# Reshaping an antibody against a P-II family protein

A lysine near the end of a helix stood out in this site, reached by both chains of the starting antibody Fv. The target was a Bacteroidota protein of the nitrogen regulatory P-II family. Every structure and mutational effect here was inferred by computation, and none was measured.

Target: MDVIITYDIKKNHTEIKKELESLGYKNTIAGVSRGTSNPVTQQLPNTTLLKYAAVNTESVFDQVTAVINKHDGGIDRIFCAQLAVSFDWSGR

Starting Fv: VH: QVQLQESGPGLVKPSETLSLTCTVSGGSMSGYYWSWVRQPPGKGLEWIGYILTKEITRYNPSLKSRLTISVDMSKSQFSLTLSSATAADTAVYYCARENITDDIFAFDYWGQGTLVTVSS VL: DIVMTQSPLSLPVTPGEPASISCRSSQSVDSLFGIQFVAWYLQKPGQSPQLLIYLVSKRASGVPDRFSGSGSGTDFTLKISRVEAEDVGVYYCMQATQSPYTFGQGTRLEIK

Computed backbone of the complex, before any changes:
């Protein structure tokens, strides 16, 4: 399944994100353009990552939690969900 | 099957640099944390540090001022240097794989260990 | 640093009898939603440590089901339902929730 995860942490955002990306987490999402149905790739929000072909949401949650803790990031909130359908995105 | 093997000098003089290499075979290094752990003779285990990429390392604060861990993915090796060695650094040194990718979050493969003695 | 304290440090056991080893952390090793990155290792005489239990209670591949782990917060337990001769060695708990990773002092299990 494809899993999206977002996190609020107190510190070490750059190190944590870089480390998660090295573990195969993506800062982009693939989708289709409205109106043309052409494939597109979009940048995710800064504290949001996507794991393609994850085992489940628990696995993604545990891995991201472990990395944040390794860097003493100070977890405030984590949200993690399966992506099963089309979704909308906006950014600069 | 993944296998880890430590190599390096077994005897180091005080004030010199302790240097070890771990060679990884039977699998890719990418996506795993590679750790050094040591055990003084007759004593318990102490985590030294890990490396994920050239730029992603973490060191035990007790050793960080003397410690460097490096990786060469093309040779499937990672290395340890500990400068200004003292008798307190005499230990069996293990390399180990930390497996987050398969949701283990622990050291699932260990090298055989190599004794390093710091002595005149 | 999180200190992991094992009890007992020496554990003589008659073969076929149960054994229980305690590990206590100096502070909670919980992450959000109660995930604890706690593992147990066995170091047999003259060997490297080998993983027995991870995530508090999950058995590593090839580990017999007579080994079980439990606990939460600060208190963790390894149990062996029926000790066998090949179980001799030193047992270590470890926390990997926070850096630096820390091990307990070890529990030496011996056949009596």
């Amino acid at each position: 399944m494809d899993v999206i995860i977002t996190y609020d942490i107190k510190k070490n955002h750059t190190e944590i994100k870089k480390e998660l990306e090295s573990l195969g987490y993506k800062n982009t999402i693939a989708g289709v353009s409205r109106g043309t149905s052409n494939p597109v790739t979009q940048q995710l929000p800064n504290t949001t990552l996507l794991k393609y072909a994850a085992v489940n949401t628990e696995s993604v949650f545990d891995q991201v939690t472990a990395v944040i803790n390794k860097h003493d990031g100070g977890i405030d909130r984590i949200f993690c969900a399966q992506l099963a359908v089309s979704f909308d995105w906006s950014g600069r | 099957q993944v296998q880890l093997q430590e190599s390096g000098p077994g005897l180091v003089k005080p004030s010199e640099t302790l240097s070890l290499t771990c060679t990884v075979s039977g699998g890719s290094m990418s996506g795993y944390y590679w750790s050094w752990v040591r055990q003084p003779p007759g004593k318990g285990l102490e985590w030294i540090g890990y490396i994920l990429t050239k730029e992603i390392t973490r060191y035990n604060p007790s050793l960080k001022s003397r410690l460097t861990i490096s990786v060469d993915m093309s040779k499937s090796q990672f290395s340890l240097t500990l400068s200004s060695a003292t008798a307190a650094d005499t230990a069996v040194y293990y390399c180990a794989r930390e497996n987050i990718t398969d949701d283990i979050f622990a050291f699932d493969y260990w090298g055989q260990g190599t004794l390093v003695t710091v002595s005149s | 640093d999180i200190v992991m304290t094992q009890s007992p440090l020496s554990l003589p056991v008659t073969p076929g009898e149960p054994a229980s080893i305690s590990c206590r952390s100096s502070q909670s090793v919980d992450s959000l939603f109660g995930i604890q990155f706690v593992a147990w290792y066995l170091q047999k005489p003259g060997q490297s440590p080998q993983l027995l239990i991870y995530l508090v209670s999950k058995r590593a591949s090839g580990v017999p089901d007579r080994f079980s782990g439990s606990g939460s917060g600060t208190d963790f337990t390894l149990k062996i339902s029926r000790v066998e001769a090949e179980d001799v060695g030193v047992y270590y708990c470890m926390q990997a929730t926070q850096s630096p990773y820390t091990f307990g002092q070890g529990t030496r299990l011996e056949i009596k």

Numbering is sequential along each chain. HC and LC mark the antibody's heavy and light chains, and unmarked residues belong to the target. Each step mutated the parent sequence, the best design so far.

## Step 1: CDR-H2

HC p.Thr53Tyr replaced a threonine that grazed Ser22. The predicted effect was strongly negative, and no reliable binding pose emerged. The ring may have been too bulky there.

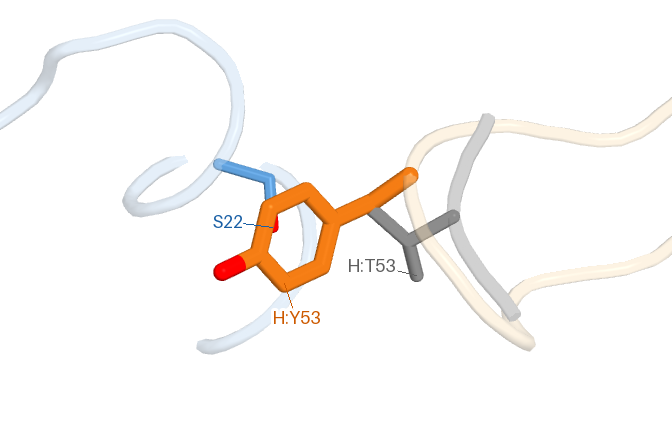
HC p.Thr53Tyr near Ser22, overlaid on the parent pose, with the old side chain gray, the new orange and target residues blue. These views use one predicted model apiece and draw its polar contacts as dashes; the discussion ignores those that don't recur across predictions.

## Step 2: CDR-H3

HC p.Glu98Tyr removed a salt bridge to Lys70, while HC p.Ile100Thr altered a residue whose backbone hydrogen-bonded to Gln63. The pair greatly underperformed in silico and could not be placed confidently. Losing the lysine's countercharge was one plausible cause.

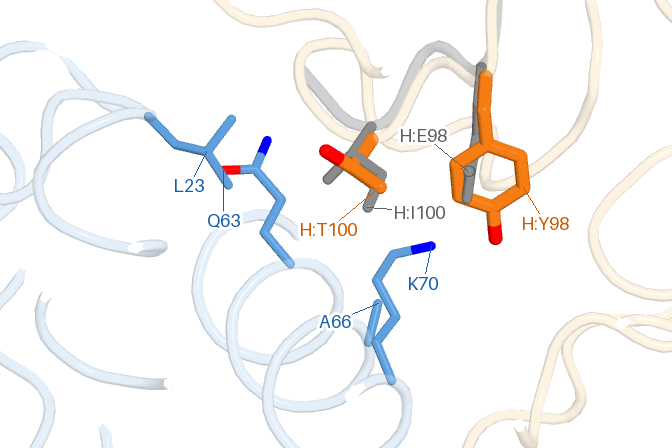
HC p.Glu98Tyr and p.Ile100Thr on the parent pose, with Leu23, Gln63, Ala66 and Lys70.

## Step 3: CDR-H2, H3 and L3

HC p.Thr53Leu and p.Glu55Tyr changed a light contact with Ser22 and a salt bridge to Lys18. HC p.Glu98Gln and LC p.Tyr101Asp changed Lys70's salt-bridge and hydrogen-bond partners. Predicted affinity was far lower, with no dependable pose, perhaps because two ion pairs vanished together.

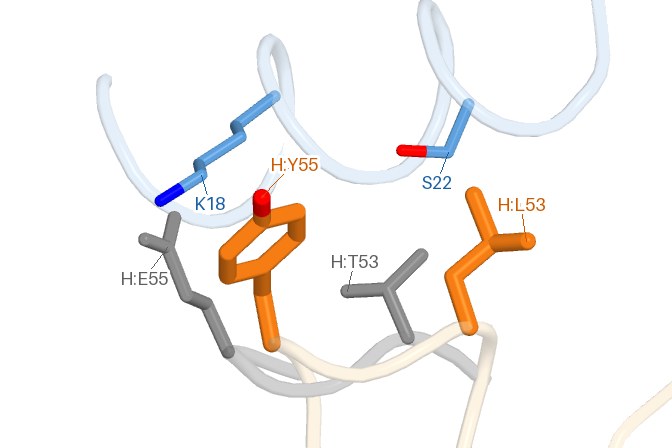
HC p.Thr53Leu and p.Glu55Tyr on the parent pose, with Lys18 and Ser22.

## Step 4: CDR-H2, H3 and L3

HC p.Glu55Trp removed Lys18's partner, and HC p.Arg58Asp replaced hydrogen bonds to His71 and the Lys70 backbone. HC p.Thr101Asn altered a residue bonded through its backbone to Gln63, and LC p.Thr97Ser one that brushed Asn69 and Lys70. The set was computed to be highly unfavorable. Its pose was uncertain, though a short aspartate seemed unlikely to replace arginine's long hydrogen-bond donor.

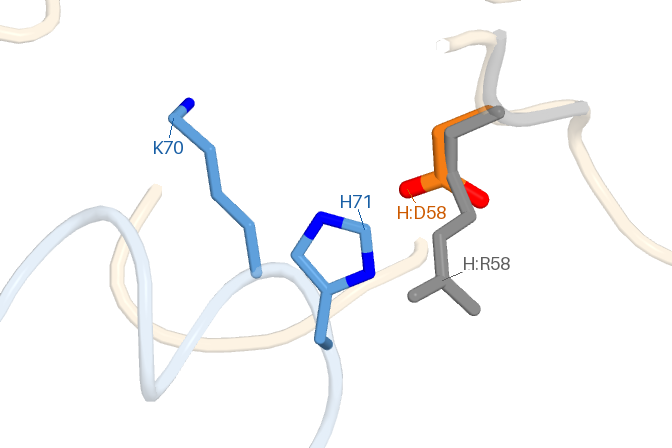
HC p.Arg58Asp on the parent pose, with Lys70 and His71.

## Step 5: CDR-H1, H2 and L1

HC p.Tyr33Leu and p.Tyr50Leu replaced rings lying against Lys70; the first also touched Leu23 and hydrogen-bonded to Glu19. LC p.Leu32Tyr and p.Phe33Leu changed two contacts with Phe61. By the model, this variant was much less likely to bind and had no clear pose. Leucine probably could not substitute for tyrosine's flat face and hydroxyl.

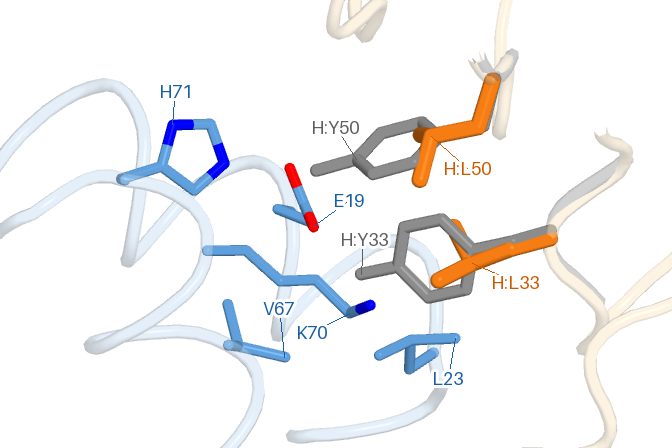
HC p.Tyr33Leu and p.Tyr50Leu on the parent pose, with Glu19, Leu23, Lys70 and His71.

## Step 6: CDR-H2 and L1

HC p.Ile56Asn changed a residue resting on Lys18 and Glu19, and LC p.Phe37Tyr one covering Thr65 and Ala66. The predicted effect was sharply negative, leaving the pose unresolved. Both added polar groups at packing contacts, where shedding water may have been costly.

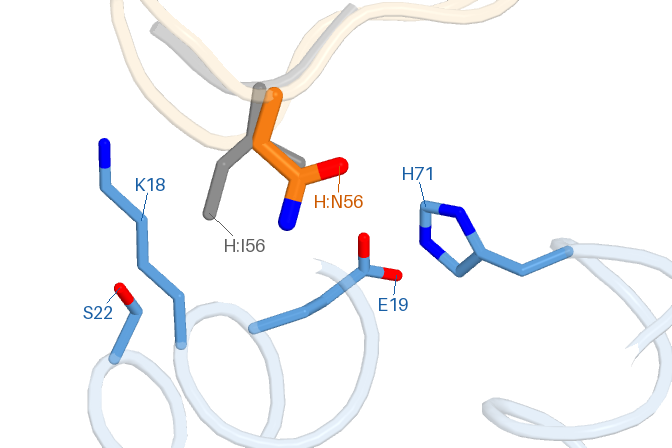
HC p.Ile56Asn on the parent pose, with Lys18, Glu19, Ser22 and His71.

## Step 7: CDR-L1

LC p.Gly34Val added a side chain where there was no lasting target contact. It outperformed in silico and became the parent sequence. The valine made no consistent contact either, but neighboring LC Ile35 now reached Thr65. Replacing flexible glycine may have steadied the loop.

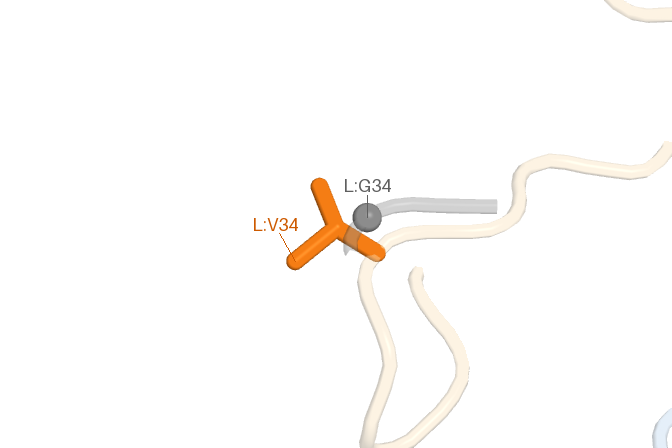
LC p.Gly34Val, with no target residue close enough to draw.

## Step 8: CDR-H3 and L1

HC p.Ile100Leu altered a residue against Gln63 and Lys70, and LC p.Ile35Leu one against Phe61, Asp62 and Thr65. Predicted affinity fell steeply, and no trustworthy pose remained. Moving a side-chain branch may have disturbed either loop, but the contacts did not explain so large a loss.

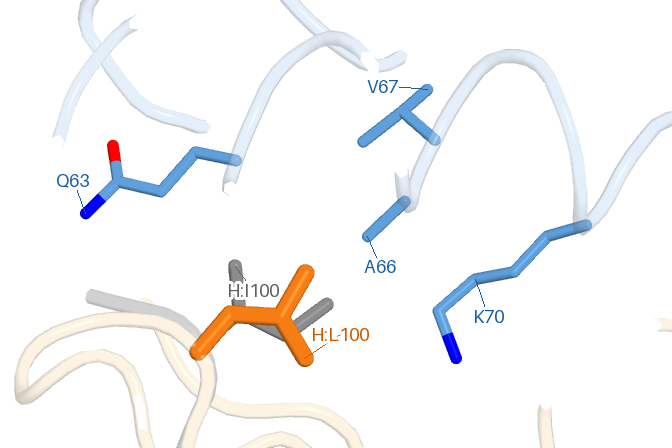
HC p.Ile100Leu with Gln63, Ala66, Val67 and Lys70.

## Step 9: CDR-H2 and L3

HC p.Arg58Tyr replaced the arginine bonded to His71 and the Lys70 backbone, and LC p.Tyr101Leu removed a hydrogen bond to Lys70. The pair was computed to be unfavorable. HC Tyr58 hydrogen-bonded to Glu19 and His71, while LC Leu101 lost touch with the target. The new contacts apparently did not repay two lost bonds to Lys70.

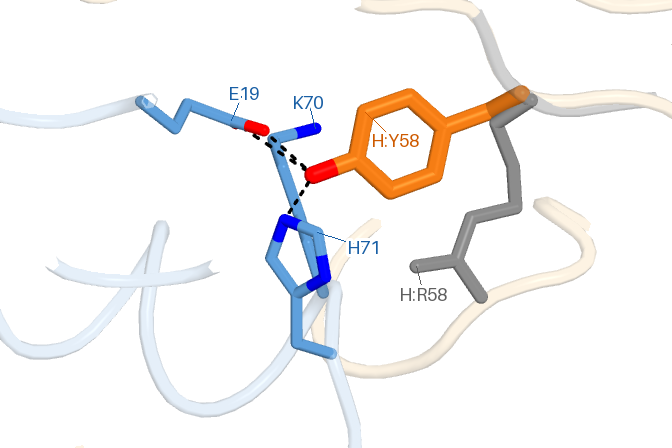
HC p.Arg58Tyr with Glu19, Lys70 and His71.

## Step 10: CDR-H1 and L3

HC p.Gly31Lys changed a glycine skimming Leu23, and LC p.Tyr101Arg replaced the tyrosine bonded to Lys70. The variant underperformed badly in silico, without a convincing pose. Positive charge probably suited neither a leucine nor a lysine neighbor.

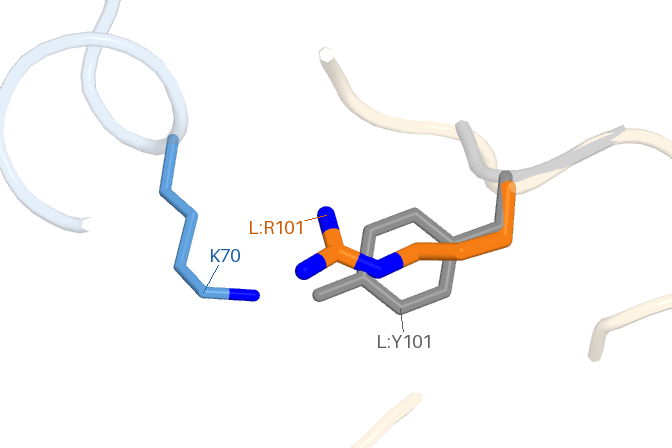
LC p.Tyr101Arg on the parent pose, with Lys70.

## Step 11: CDR-H1, L1 and L3

HC p.Gly31Leu enlarged the glycine beside Leu23. LC p.Phe33Tyr changed a ring touching Phe61, Ile75 and Ile78, LC p.Ile35Lys a contact with Phe61, Asp62 and Thr65, and LC p.Ala96Ser a residue with no regular contact. Predicted affinity was higher, and all four were kept.

HC Leu31 nestled against Leu23, and LC Lys35 formed salt bridges with Glu58 and Asp62. LC Tyr33 lost its predecessor's contacts, and LC Ser96 only brushed Lys70. The added packing and charge pairing likely outweighed that loss, though no mutation was isolated.

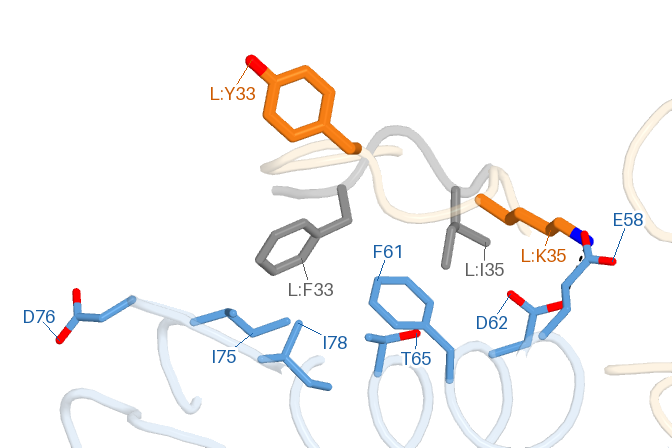
LC p.Ile35Lys and p.Phe33Tyr with Glu58, Phe61, Asp62, Thr65, Ile75 and Ile78.

## Step 12: CDR-L1

LC p.Lys35Glu reversed the charge paired with Glu58 and Asp62. The model judged binding far less likely and settled on no pose. This lone mutation suggested that the two acids repelled a third.

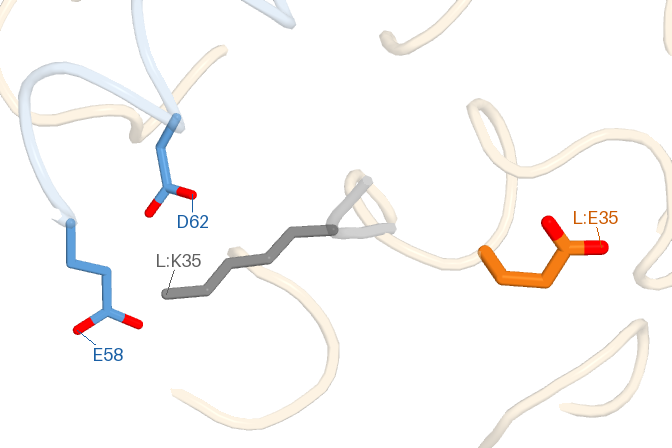
LC p.Lys35Glu on the parent pose, with Glu58 and Asp62.

## Step 13: CDR-H3 and L3

HC p.Thr101Gln lengthened a residue whose backbone bonded to Gln63, and LC p.Ser99Leu enlarged one just reaching Lys70. The predicted effect was positive, so both entered the parent sequence. HC Gln101 kept that bond and added one to the Leu23 backbone. LC Leu99 lay against Lys70, while HC Ile100 traded Lys70 for Leu23. Greater reach may have helped at either position.

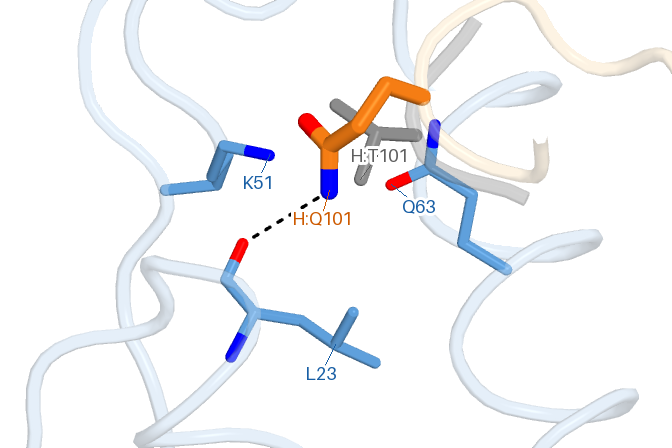
HC p.Thr101Gln with Leu23, Lys51 and Gln63.

## Step 14: CDR-H1 and H2

HC p.Tyr33Arg and p.Tyr50Lys replaced two rings that now both bonded to Glu19 and lay against Lys70. They were computed to be very unfavorable, yielding no credible pose. As in step 5, losing the rings may have mattered, here with added repulsion from Lys70.

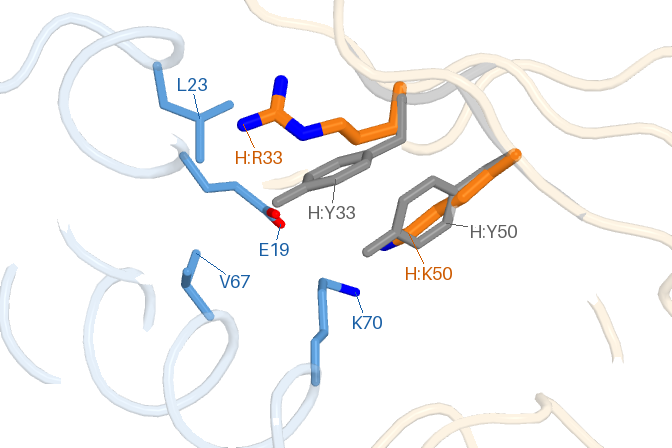
HC p.Tyr33Arg and p.Tyr50Lys on the parent pose, with Glu19, Leu23, Val67 and Lys70.

## Step 15: CDR-H1 and H2

HC p.Leu31Gly and p.Glu55Gly removed side chains touching Leu23 and Lys18, respectively. Predicted affinity was lower. HC Gly31 only skimmed Ser22 and Leu23, and HC Gly55 made no lasting contact. A new contact between HC Lys54 and Ser22 apparently could not offset the lost packing and salt bridge.

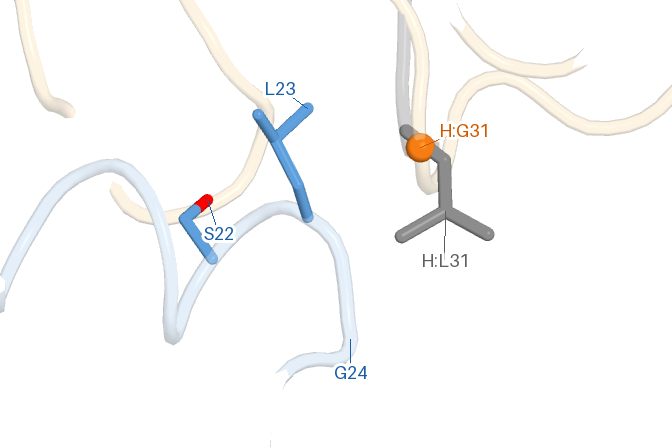
HC p.Leu31Gly with Ser22, Leu23 and Gly24.

## Step 16: CDR-L1 and L3

LC p.Ser31Gln and p.Gln98Arg changed two residues without persistent target contacts. The variant was more likely to bind, by the model, and became the parent sequence. LC Gln31 rested on Ile75 and bonded to its backbone, while LC Arg98 formed a salt bridge with Asp72. LC Val34 gained Phe61, and HC Glu55 lost its packing on Lys18 but kept the salt bridge. The longer side chains probably helped by reaching target loops at the site's edge.

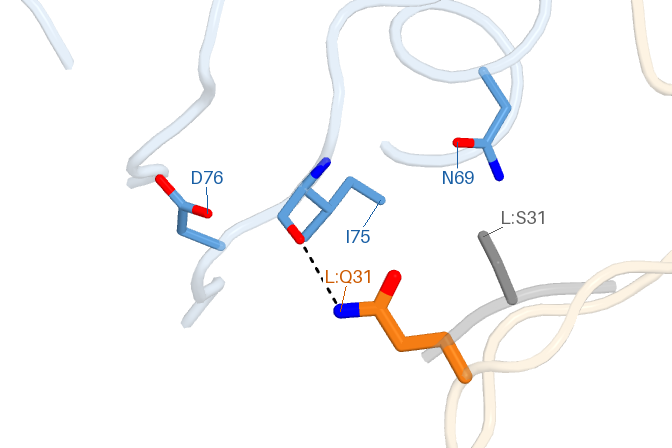
LC p.Ser31Gln with Asn69, Ile75 and Asp76.

## Step 17: CDR-H2, L1 and L3

HC p.Glu55Phe, LC p.Lys35Leu and LC p.Arg98Gln removed salt bridges to Lys18, Glu58, Asp62 and Asp72. LC p.Val34Leu altered a contact with Phe61 and Thr65. The set underperformed in silico. HC Phe55 and LC Leu34 made no stable contacts, LC Leu35 still touched Asp62, and LC Gln98 grazed Asn69 and Asp72. LC Tyr33 replaced LC Gln31 against Ile75. The lost ion pairs were a likely cause.

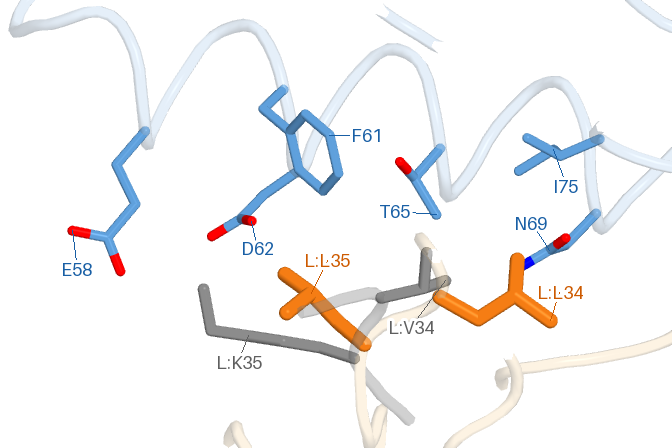
LC p.Lys35Leu and p.Val34Leu with Glu58, Phe61, Asp62, Thr65 and Ile75.

## What the predictions favored

The best design came from step 16 and carried the mutations of steps 7, 11, 13 and 16. It far outperformed the starting Fv in silico, with a confidently modelled interface.

Final Fv: VH: QVQLQESGPGLVKPSETLSLTCTVSGGSMSLYYWSWVRQPPGKGLEWIGYILTKEITRYNPSLKSRLTISVDMSKSQFSLTLSSATAADTAVYYCARENIQDDIFAFDYWGQGTLVTVSS VL: DIVMTQSPLSLPVTPGEPASISCRSSQSVDQLYVKQFVAWYLQKPGQSPQLLIYLVSKRASGVPDRFSGSGSGTDFTLKISRVEAEDVGVYYCMQSTRLPYTFGQGTRLEIK

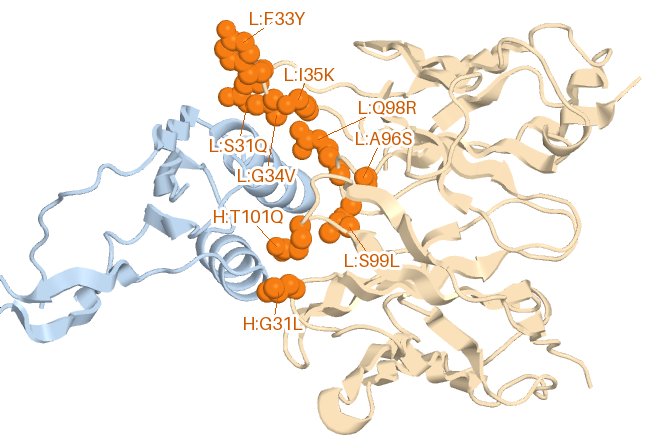
The final complex, with the target pale blue, the antibody pale orange and mutated side chains as orange spheres.

The predictions favored surrounding Lys70 with an acid at HC 98, a tyrosine hydroxyl at LC 101 and a leucine at LC 99. Other charges were best met by their opposites: HC Glu55 for Lys18, LC Lys35 for Glu58 and Asp62, and LC Arg98 for Asp72.

Hydrogen bonds ran from HC Tyr33 and Tyr50 to Glu19, from HC Arg58 to His71, and from HC Asp103 to Ser59 and Gln63. Glutamines at HC 101 and LC 31 reached exposed target backbone. Nonpolar or aromatic side chains suited Leu23 (HC Leu31, Leu52 and Ile100), Phe61 (LC Tyr33 and Val34) and Ala66 (HC Phe105 and LC Phe37).

Single mutations argued against an acid at LC 35 and a bulky ring at HC 53. Less certainly, because those changes came in groups, the predictions disfavored replacing the tyrosines at HC 33 and 50, giving up salt bridges, and putting positive charge beside Lys70.